Side-chain substitutions in a minibinder against CMP-N,N'-diacetyllegionaminic acid synthase

The target was CMP-N,N'-diacetyllegionaminic acid synthase from Paenibacillus, with the sequence: MNILITVCGRRGSKGVKNKIVRTMNGYPLALYTFSIIDLLKKKSTDHIDVAVNTDSHELAQFSKVIQESIIVERDESLTGDYVSKFDVIKDTYVRVKELTAINYDMVVDLDITSPLRTLIDLQNVIEAKQNDSEMDVIFTVVKSRRSPYFNMVEEDGGSVRLINKSRYTARQQTPQSFDMNASIYAYSPYFLEHTNYLFDGKCGIVEMKDTLVLDIDSEEDFEWVEYIHKKIIEEDQGHKDIYSNINVMLHRNISLESGG

The starting design was an 86-residue minibinder: GPSFDFSFGGKSQRMNPEELEEFREELMNAGMVNMVQISNDPSLSKATKAEAFRLLTKMLAALEQNDFDTADDFANQVEDVLKAAQ

The predicted pose of the binder on its target:
Amino acid sequence: MNILITVCGRRGSKGVKNKIVRTMNGYPLALYTFSIIDLLKKKSTDHIDVAVNTDSHELAQFSKVIQESIIVERDESLTGDYVSKFDVIKDTYVRVKELTAINYDMVVDLDITSPLRTLIDLQNVIEAKQNDSEMDVIFTVVKSRRSPYFNMVEEDGGSVRLINKSRYTARQQTPQSFDMNASIYAYSPYFLEHTNYLFDGKCGIVEMKDTLVLDIDSEEDFEWVEYIHKKIIEEDQGHKDIYSNINVMLHRNISLESGG
Amino acid sequence: GPSFDFSFGGKSQRMNPEELEEFREELMNAGMVNMVQISNDPSLSKATKAEAFRLLTKMLAALEQNDFDTADDFANQVEDVLKAAQ
Repeated sequence: MNILITVCGRRGSKGVKNKIVRTMNGYPLALYTFSIIDLLKKKSTDHIDVAVNTDSHELAQFSKVIQESIIVERDESLTGDYVSKFDVIKDTYVRVKELTAINYDMVVDLDITSPLRTLIDLQNVIEAKQNDSEMDVIFTVVKSRRSPYFNMVEEDGGSVRLINKSRYTARQQTPQSFDMNASIYAYSPYFLEHTNYLFDGKCGIVEMKDTLVLDIDSEEDFEWVEYIHKKIIEEDQGHKDIYSNINVMLHRNISLESGG
Repeated sequence: GPSFDFSFGGKSQRMNPEELEEFREELMNAGMVNMVQISNDPSLSKATKAEAFRLLTKMLAALEQNDFDTADDFANQVEDVLKAAQ
């Protein structure tokens, strides 16, 4: 297969200052995403291109840990606070397709701000998308601890109401709900070219392990993710492998005595 | 190439805890950018890259401990190593 991996990040942020380059357990957050990409490229027989859409000098420099990554300068129209991730991924794909003239079979986006994933999680998404070409997009989820039919409420003119009207007396009676963790998305290229909204397509899911934090939106989220990461690398080899590979990437061109 | 304010040790003495944390993060980020740039610089010998990395690793360890004076000293040594390689 011809796979395009996209990594999108902008310089500015309202929630966490410079979060894509903020350090987590000694490394900039972005390096965790480049580490999983590096591990995939080492094990995959597919043709994998990596494109980084950014206006961040730091993110562009960090992407150089991936051999032959493509830097896509973030278009000024896509730098606003309310620009959708879908629009950025679409712009990246369209511009890279023109540049490389490669007919990609799949576009896979990895979100820098949802770093708690393993190589197996990424491989599961790619496999699921490959096995079901009728899905326009497949993305990662965790089972929700809440239900819009039972214990999620919304504001309604000075009071609150259940998001989805129902009379269930136990969460186990409700339809299964999932939280999107924004971590991994696999797109059909045709869908990206011809639509403007994720949920206009046929959506499939791949379930990931619940790490108790979905993505990083606040300083508190960042502190919690860092704590969880320290614990999870002691218990899970997949997460430890990603963490350990950051150092491998940084030293790739420094010592060649081990024979590479 | 990378750009450090190698006189940053004295500057940190007047910062409150929040300012210190932001400054430490900026310097750690700059140190990591330097590691990537040095690693990929074809004009530097393997020995120069290894020595610069050794010093940068010590600088980053000092920053993790909020020891800005020690970090500044290692940053100056990195600069000296890179200048000597020219």

All structures were predicted, and every outcome reflects a computed assessment of the interface rather than a measurement.

The first variant, E25Q, outperformed the starting design in silico and became the working design. In the binder's second helix, Gln25 kept the hydrogen bonds that Glu25 had made to target Thr23, including its backbone, and added packing against target Arg22. The neutral amide could thus serve the same polar partner as the carboxylate.

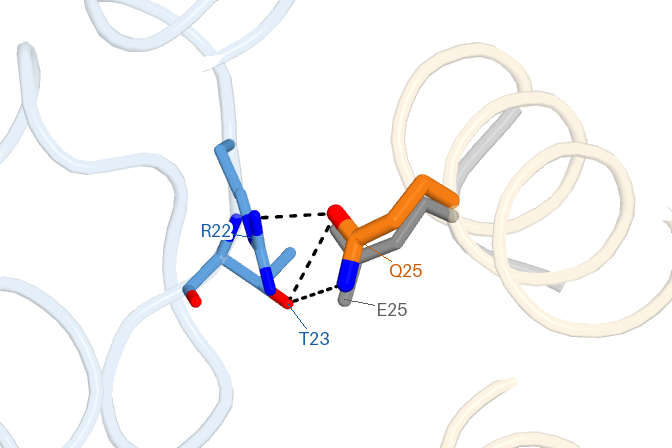
The E25Q substitution, with the old side chain in gray, the new one in orange, and target Arg22 and Thr23 in blue. Throughout, dashed lines are the polar contacts of just the one model drawn; only those that persist from model to model count as bonds in the text.

Q25E+E64K scored level with the working design and was not kept. Restoring Glu25 preserved the bonds to target Thr23 but lost the Arg22 contact, while position 64, in the binder's third helix, only grazed target Gly26 with either charge. The tie suggested that the advantage of glutamine might depend on context.

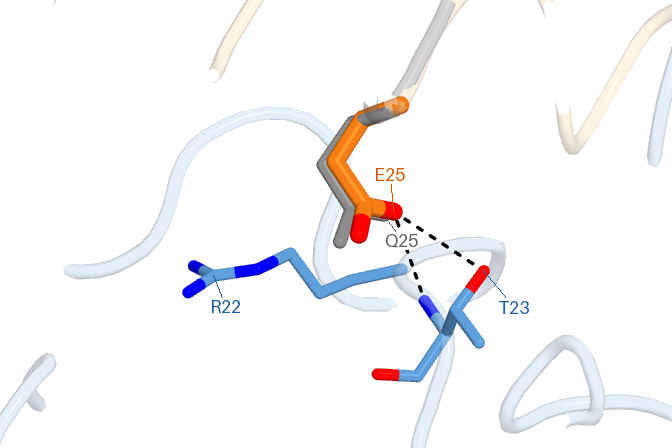
Q25E beside target Arg22 and Thr23.

With V33I, the modelled interface improved, and the substitution was carried forward. Val33, in the binder's second helix, had rested against target Gln61 and Phe62, and Ile33 also reached Glu58. Its extra carbon probably filled the space against this target helix more fully. Nearby, binder Asn29 exchanged packing against target Val21 for Phe62, and binder Gln25 lost contact with Arg22.

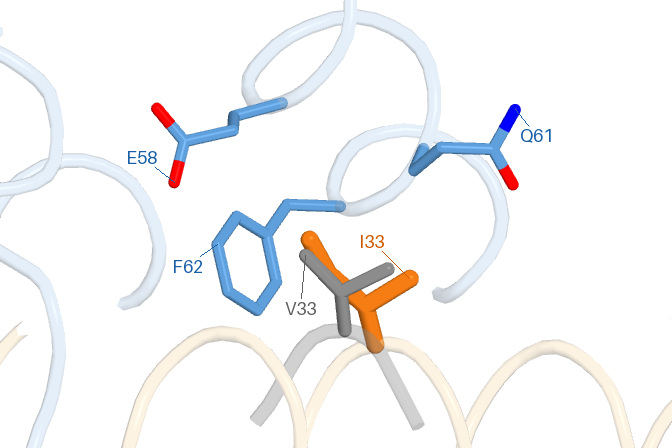
V33I with target Glu58, Gln61 and Phe62.

E64M made no appreciable difference, leaving the working design in place. Like the glutamate it replaced, binder Met64 only brushed target Gly26, so a hydrophobic side chain apparently had little to bury itself against.

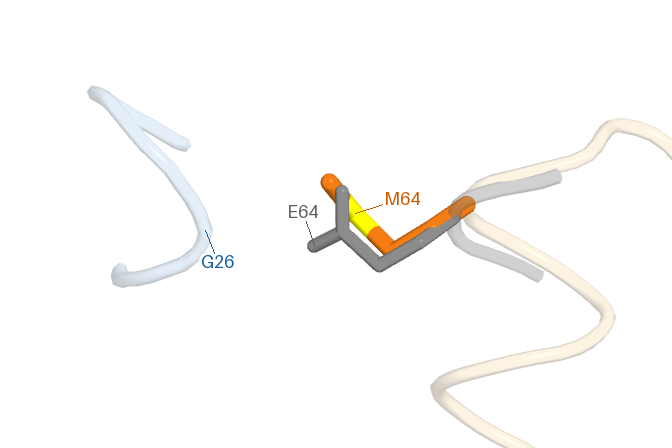
E64M near target Gly26.

The N29F variant scored far below the working design. Asn29, in the binder's second helix, had touched target Phe62 and formed a hydrogen bond to the backbone of Val21. Phe29 gave up that bond and lay against Val21, Glu58 and Phe62, while binder Ile33 lost its contact with Glu58. The ring may have been the wrong shape for this space, disturbing its neighbour.

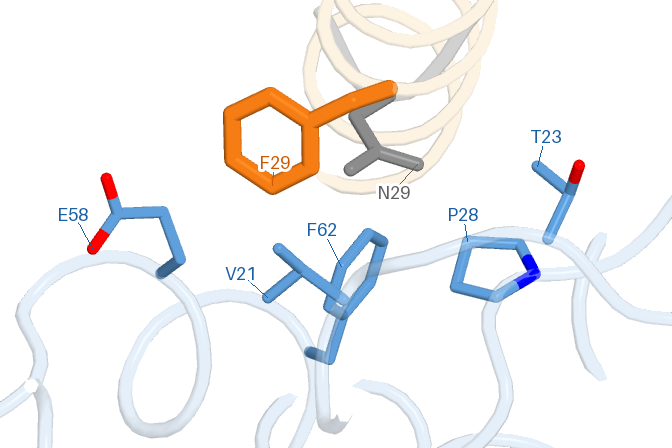
N29F among target Val21, Thr23, Pro28, Glu58 and Phe62.

F53R performed about as well as the working design and was not adopted. Phe53, in the binder's third helix, had packed against target Leu250, His251 and Ile254. Arg53 stayed against His251 and formed hydrogen bonds to its backbone and to target Asn253. Binder Met35 gained contact with His251, and binder Ser39 bonded to the target backbone at Arg252 and Ile254, but binder Lys49 parted from Ile254. The new interactions seemed to offset the lost packing.

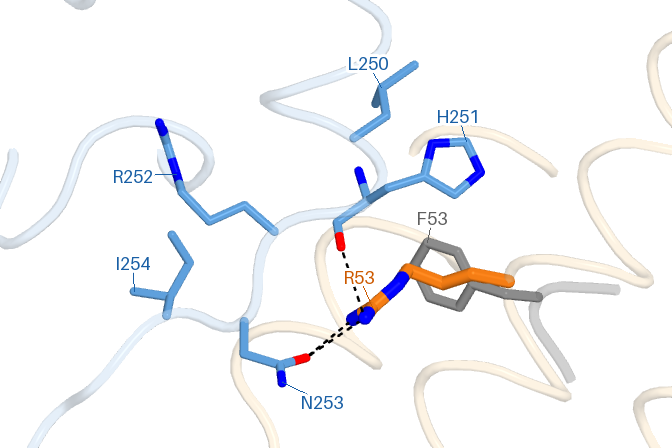
F53R alongside the target segment from Leu250 to Ile254.

The modelled interface deteriorated sharply with I33Q, so isoleucine was retained. Binder Gln33 touched the same target residues, Glu58, Gln61 and Phe62, and the contacts alone did not explain the decline. A flexible, polar amide was plausibly a poor replacement for a branched hydrocarbon beside the Phe62 ring.

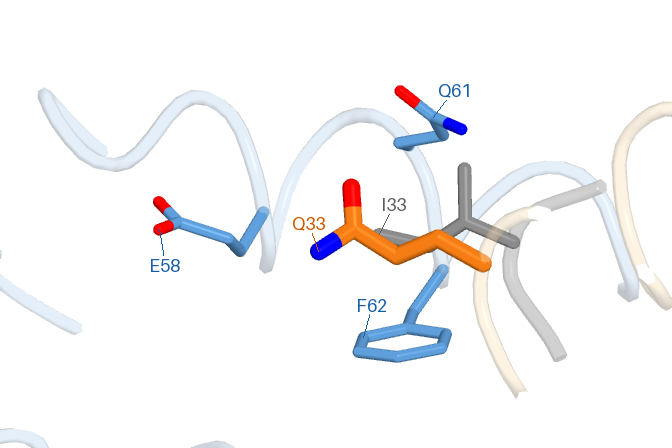
I33Q facing target Glu58, Gln61 and Phe62.

Q25E+N29L underperformed the working design in silico by a wide margin. Binder Glu25 kept the backbone hydrogen bond to target Thr23 and also bonded to its side chain. Binder Leu29 lost the asparagine's bond to the target Val21 backbone and packed against Val21, Glu58 and Phe62. Leucine was the likelier cause, since Q25E had been tolerated in an earlier pairing, but this variant did not separate the two.

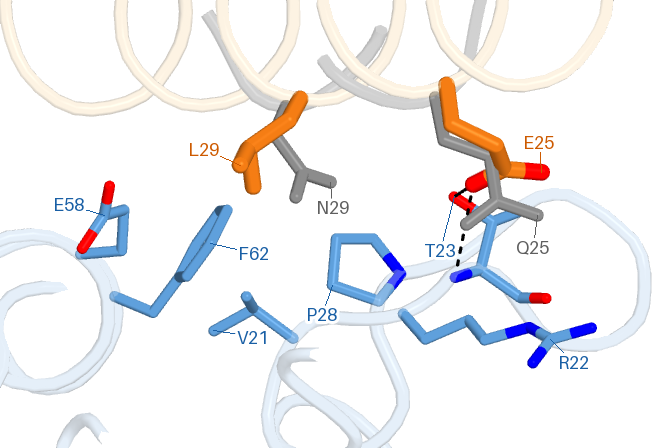
Q25E+N29L with target Val21, Arg22, Thr23, Pro28, Glu58 and Phe62.

N29I scored above the working design and replaced it. Binder Ile29 also surrendered the backbone hydrogen bond and met target Val21, Glu58 and Phe62, just as phenylalanine and leucine had. That bond was therefore dispensable, and the identity of the partners could not explain the differing outcomes. Shape offered a possible reason, as isoleucine branches next to the backbone and may fit where a ring or a more distant branch does not.

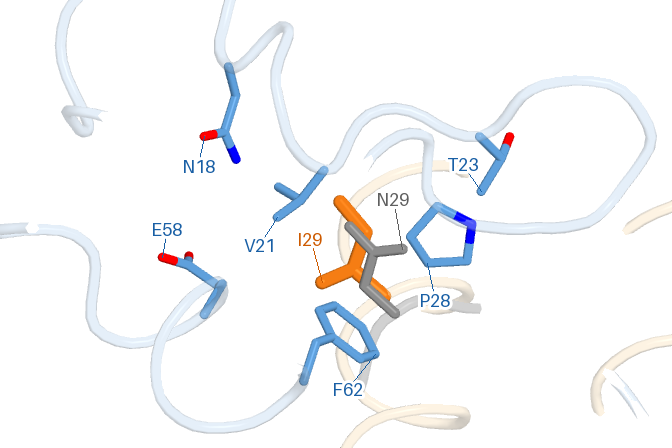
N29I among target Asn18, Val21, Thr23, Pro28, Glu58 and Phe62.

S39Q left the score essentially unchanged and was set aside. In the binder's second helix, a backbone hydrogen bond between Ser39 and target Asn253 gave way to bonds from Gln39 to the target backbone at Met249 and Leu250. Binder Met28, Met32 and Met35 gained packing against target Gly26, Leu250 and His251, respectively, while binder Phe53 lost Leu250. The rearrangement brought no evident net benefit.

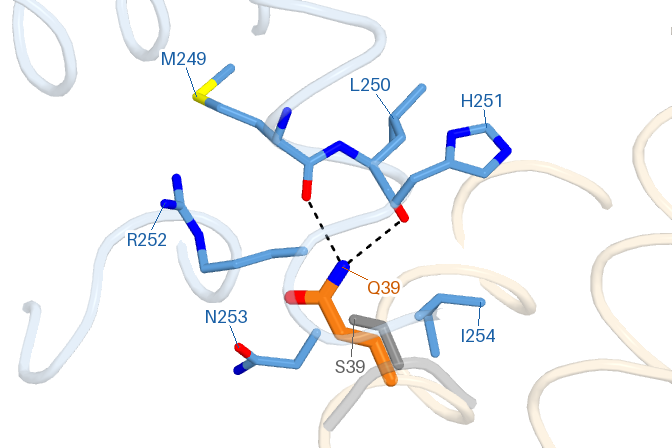
S39Q beside the target segment from Met249 to Ile254.

E22D+M32F improved the modelled interface, and both substitutions, in the binder's second helix, entered the working design. The shorter Asp22 preserved the salt bridge to target Lys17 and also packed against it. Phe32 retained the methionine's contacts with target Tyr27, Pro28 and Phe62 and extended to Gly26 and Leu250, although binder Gln25 lost packing against Thr23. An aromatic ring plausibly suited this largely nonpolar patch, but neither substitution was tested alone, so the gain belonged to the pair.

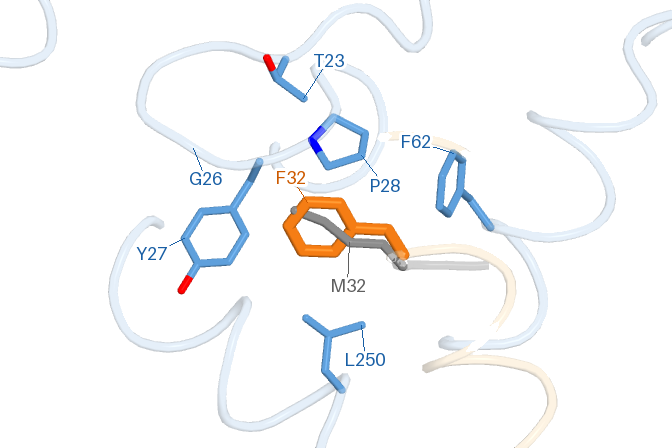
M32F with target Thr23, Gly26, Tyr27, Pro28, Phe62 and Leu250.

The A50W variant scored on a par with the working design and was not retained. Ala50, in the binder's third helix, had scarcely reached target Ile254, whereas Trp50 lay against both Ile254 and Leu256. Extra packing so close to the end of the target chain may have been of little value.

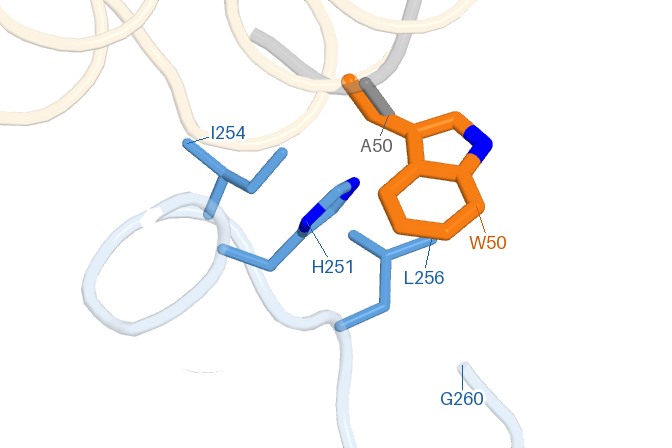
A50W near target His251, Ile254, Leu256 and Gly260.

Q25Y+I33N underperformed in silico and was dropped. Binder Tyr25 packed against target Arg22 and Thr23 and formed a hydrogen bond to Arg22, but lacked the glutamine's bonds to Thr23. Binder Asn33 touched only target Gln61, abandoning Glu58 and Phe62, and binder Gln37 lost its bond to Gln61. The result agreed with a preference for a nonpolar residue at position 33, though either substitution could have contributed.

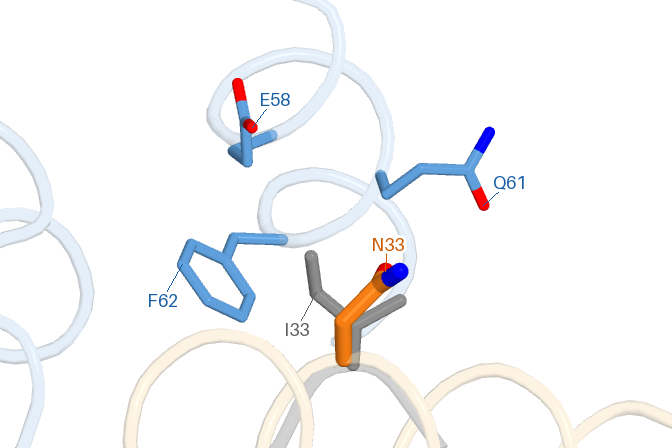
I33N opposite target Glu58, Gln61 and Phe62.

V36Q scored below the working design. Val36, in the binder's second helix, had sat against target Lys64 and Val65, and Gln36 kept only Val65. Hydrogen bonds from binder Gln37 to target Gln61 and from binder Asn40 to the target Lys64 backbone also disappeared. A compact, nonpolar side chain probably allowed the two helices to sit together more closely.

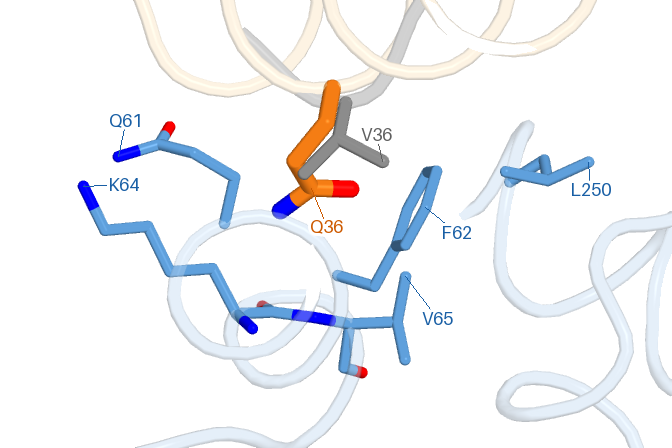
V36Q with target Gln61, Phe62, Lys64, Val65 and Leu250.

With E64K alone, the modelled interface neither improved nor deteriorated, and the working design stood. Binder Glu64 had only skimmed target Gly26, and Lys64 made no persistent target contact, consistent with a peripheral position where charge mattered little.

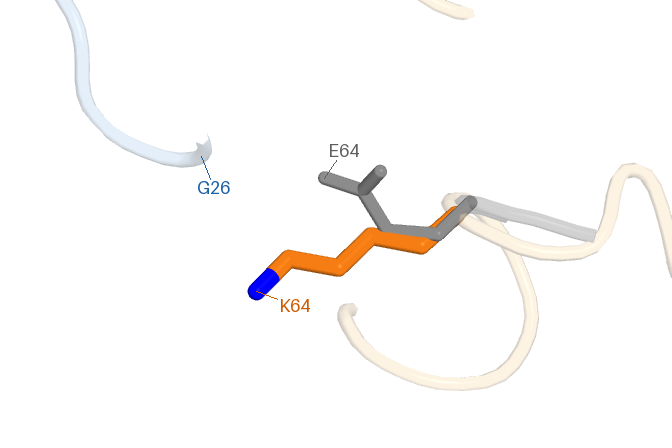
E64K and target Gly26.

The best design overall carried E22D+E25Q+N29I+M32F+V33I. It scored far above the starting design, and its interface was predicted with confidence. Its sequence was: GPSFDFSFGGKSQRMNPEELEDFRQELMIAGFINMVQISNDPSLSKATKAEAFRLLTKMLAALEQNDFDTADDFANQVEDVLKAAQ

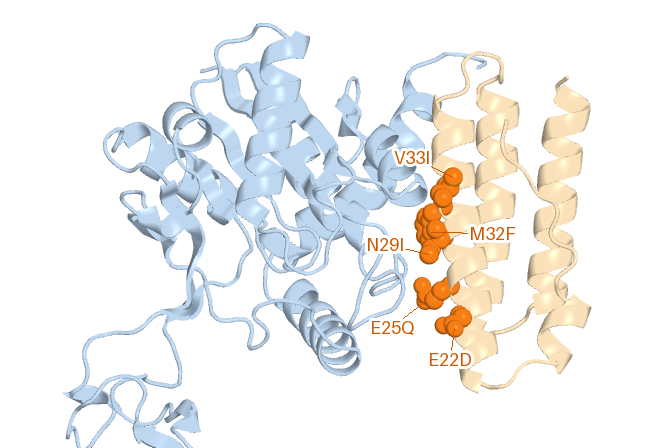
The whole final complex, with the target in pale blue, the binder in pale orange and the side chains that differ from the start as orange spheres.

Taken together, the predictions favored a binder whose second helix presented a closely fitted nonpolar face around target Phe62. This comprised isoleucine at position 29 against target Val21, Glu58 and Phe62, isoleucine at 33 against Glu58, Gln61 and Phe62, and valine at 36 against Lys64 and Val65. Binder Phe32, spanning target Tyr27, Pro28, Phe62 and Leu250, was favored jointly with Asp22, which paired with target Lys17. Around this core, the amides of binder Gln25, Gln37 and Asn40 supplied hydrogen bonds, while binder Lys49 and Phe53 covered target Ile254 from the third helix.

The predictions argued against polar amides at binder positions 33 and 36, and against phenylalanine and probably leucine at 29, where hydrophobicity alone was not enough. The substitutions tried at positions 39, 50, 53 and 64 were tolerated but offered no predicted gain in binding.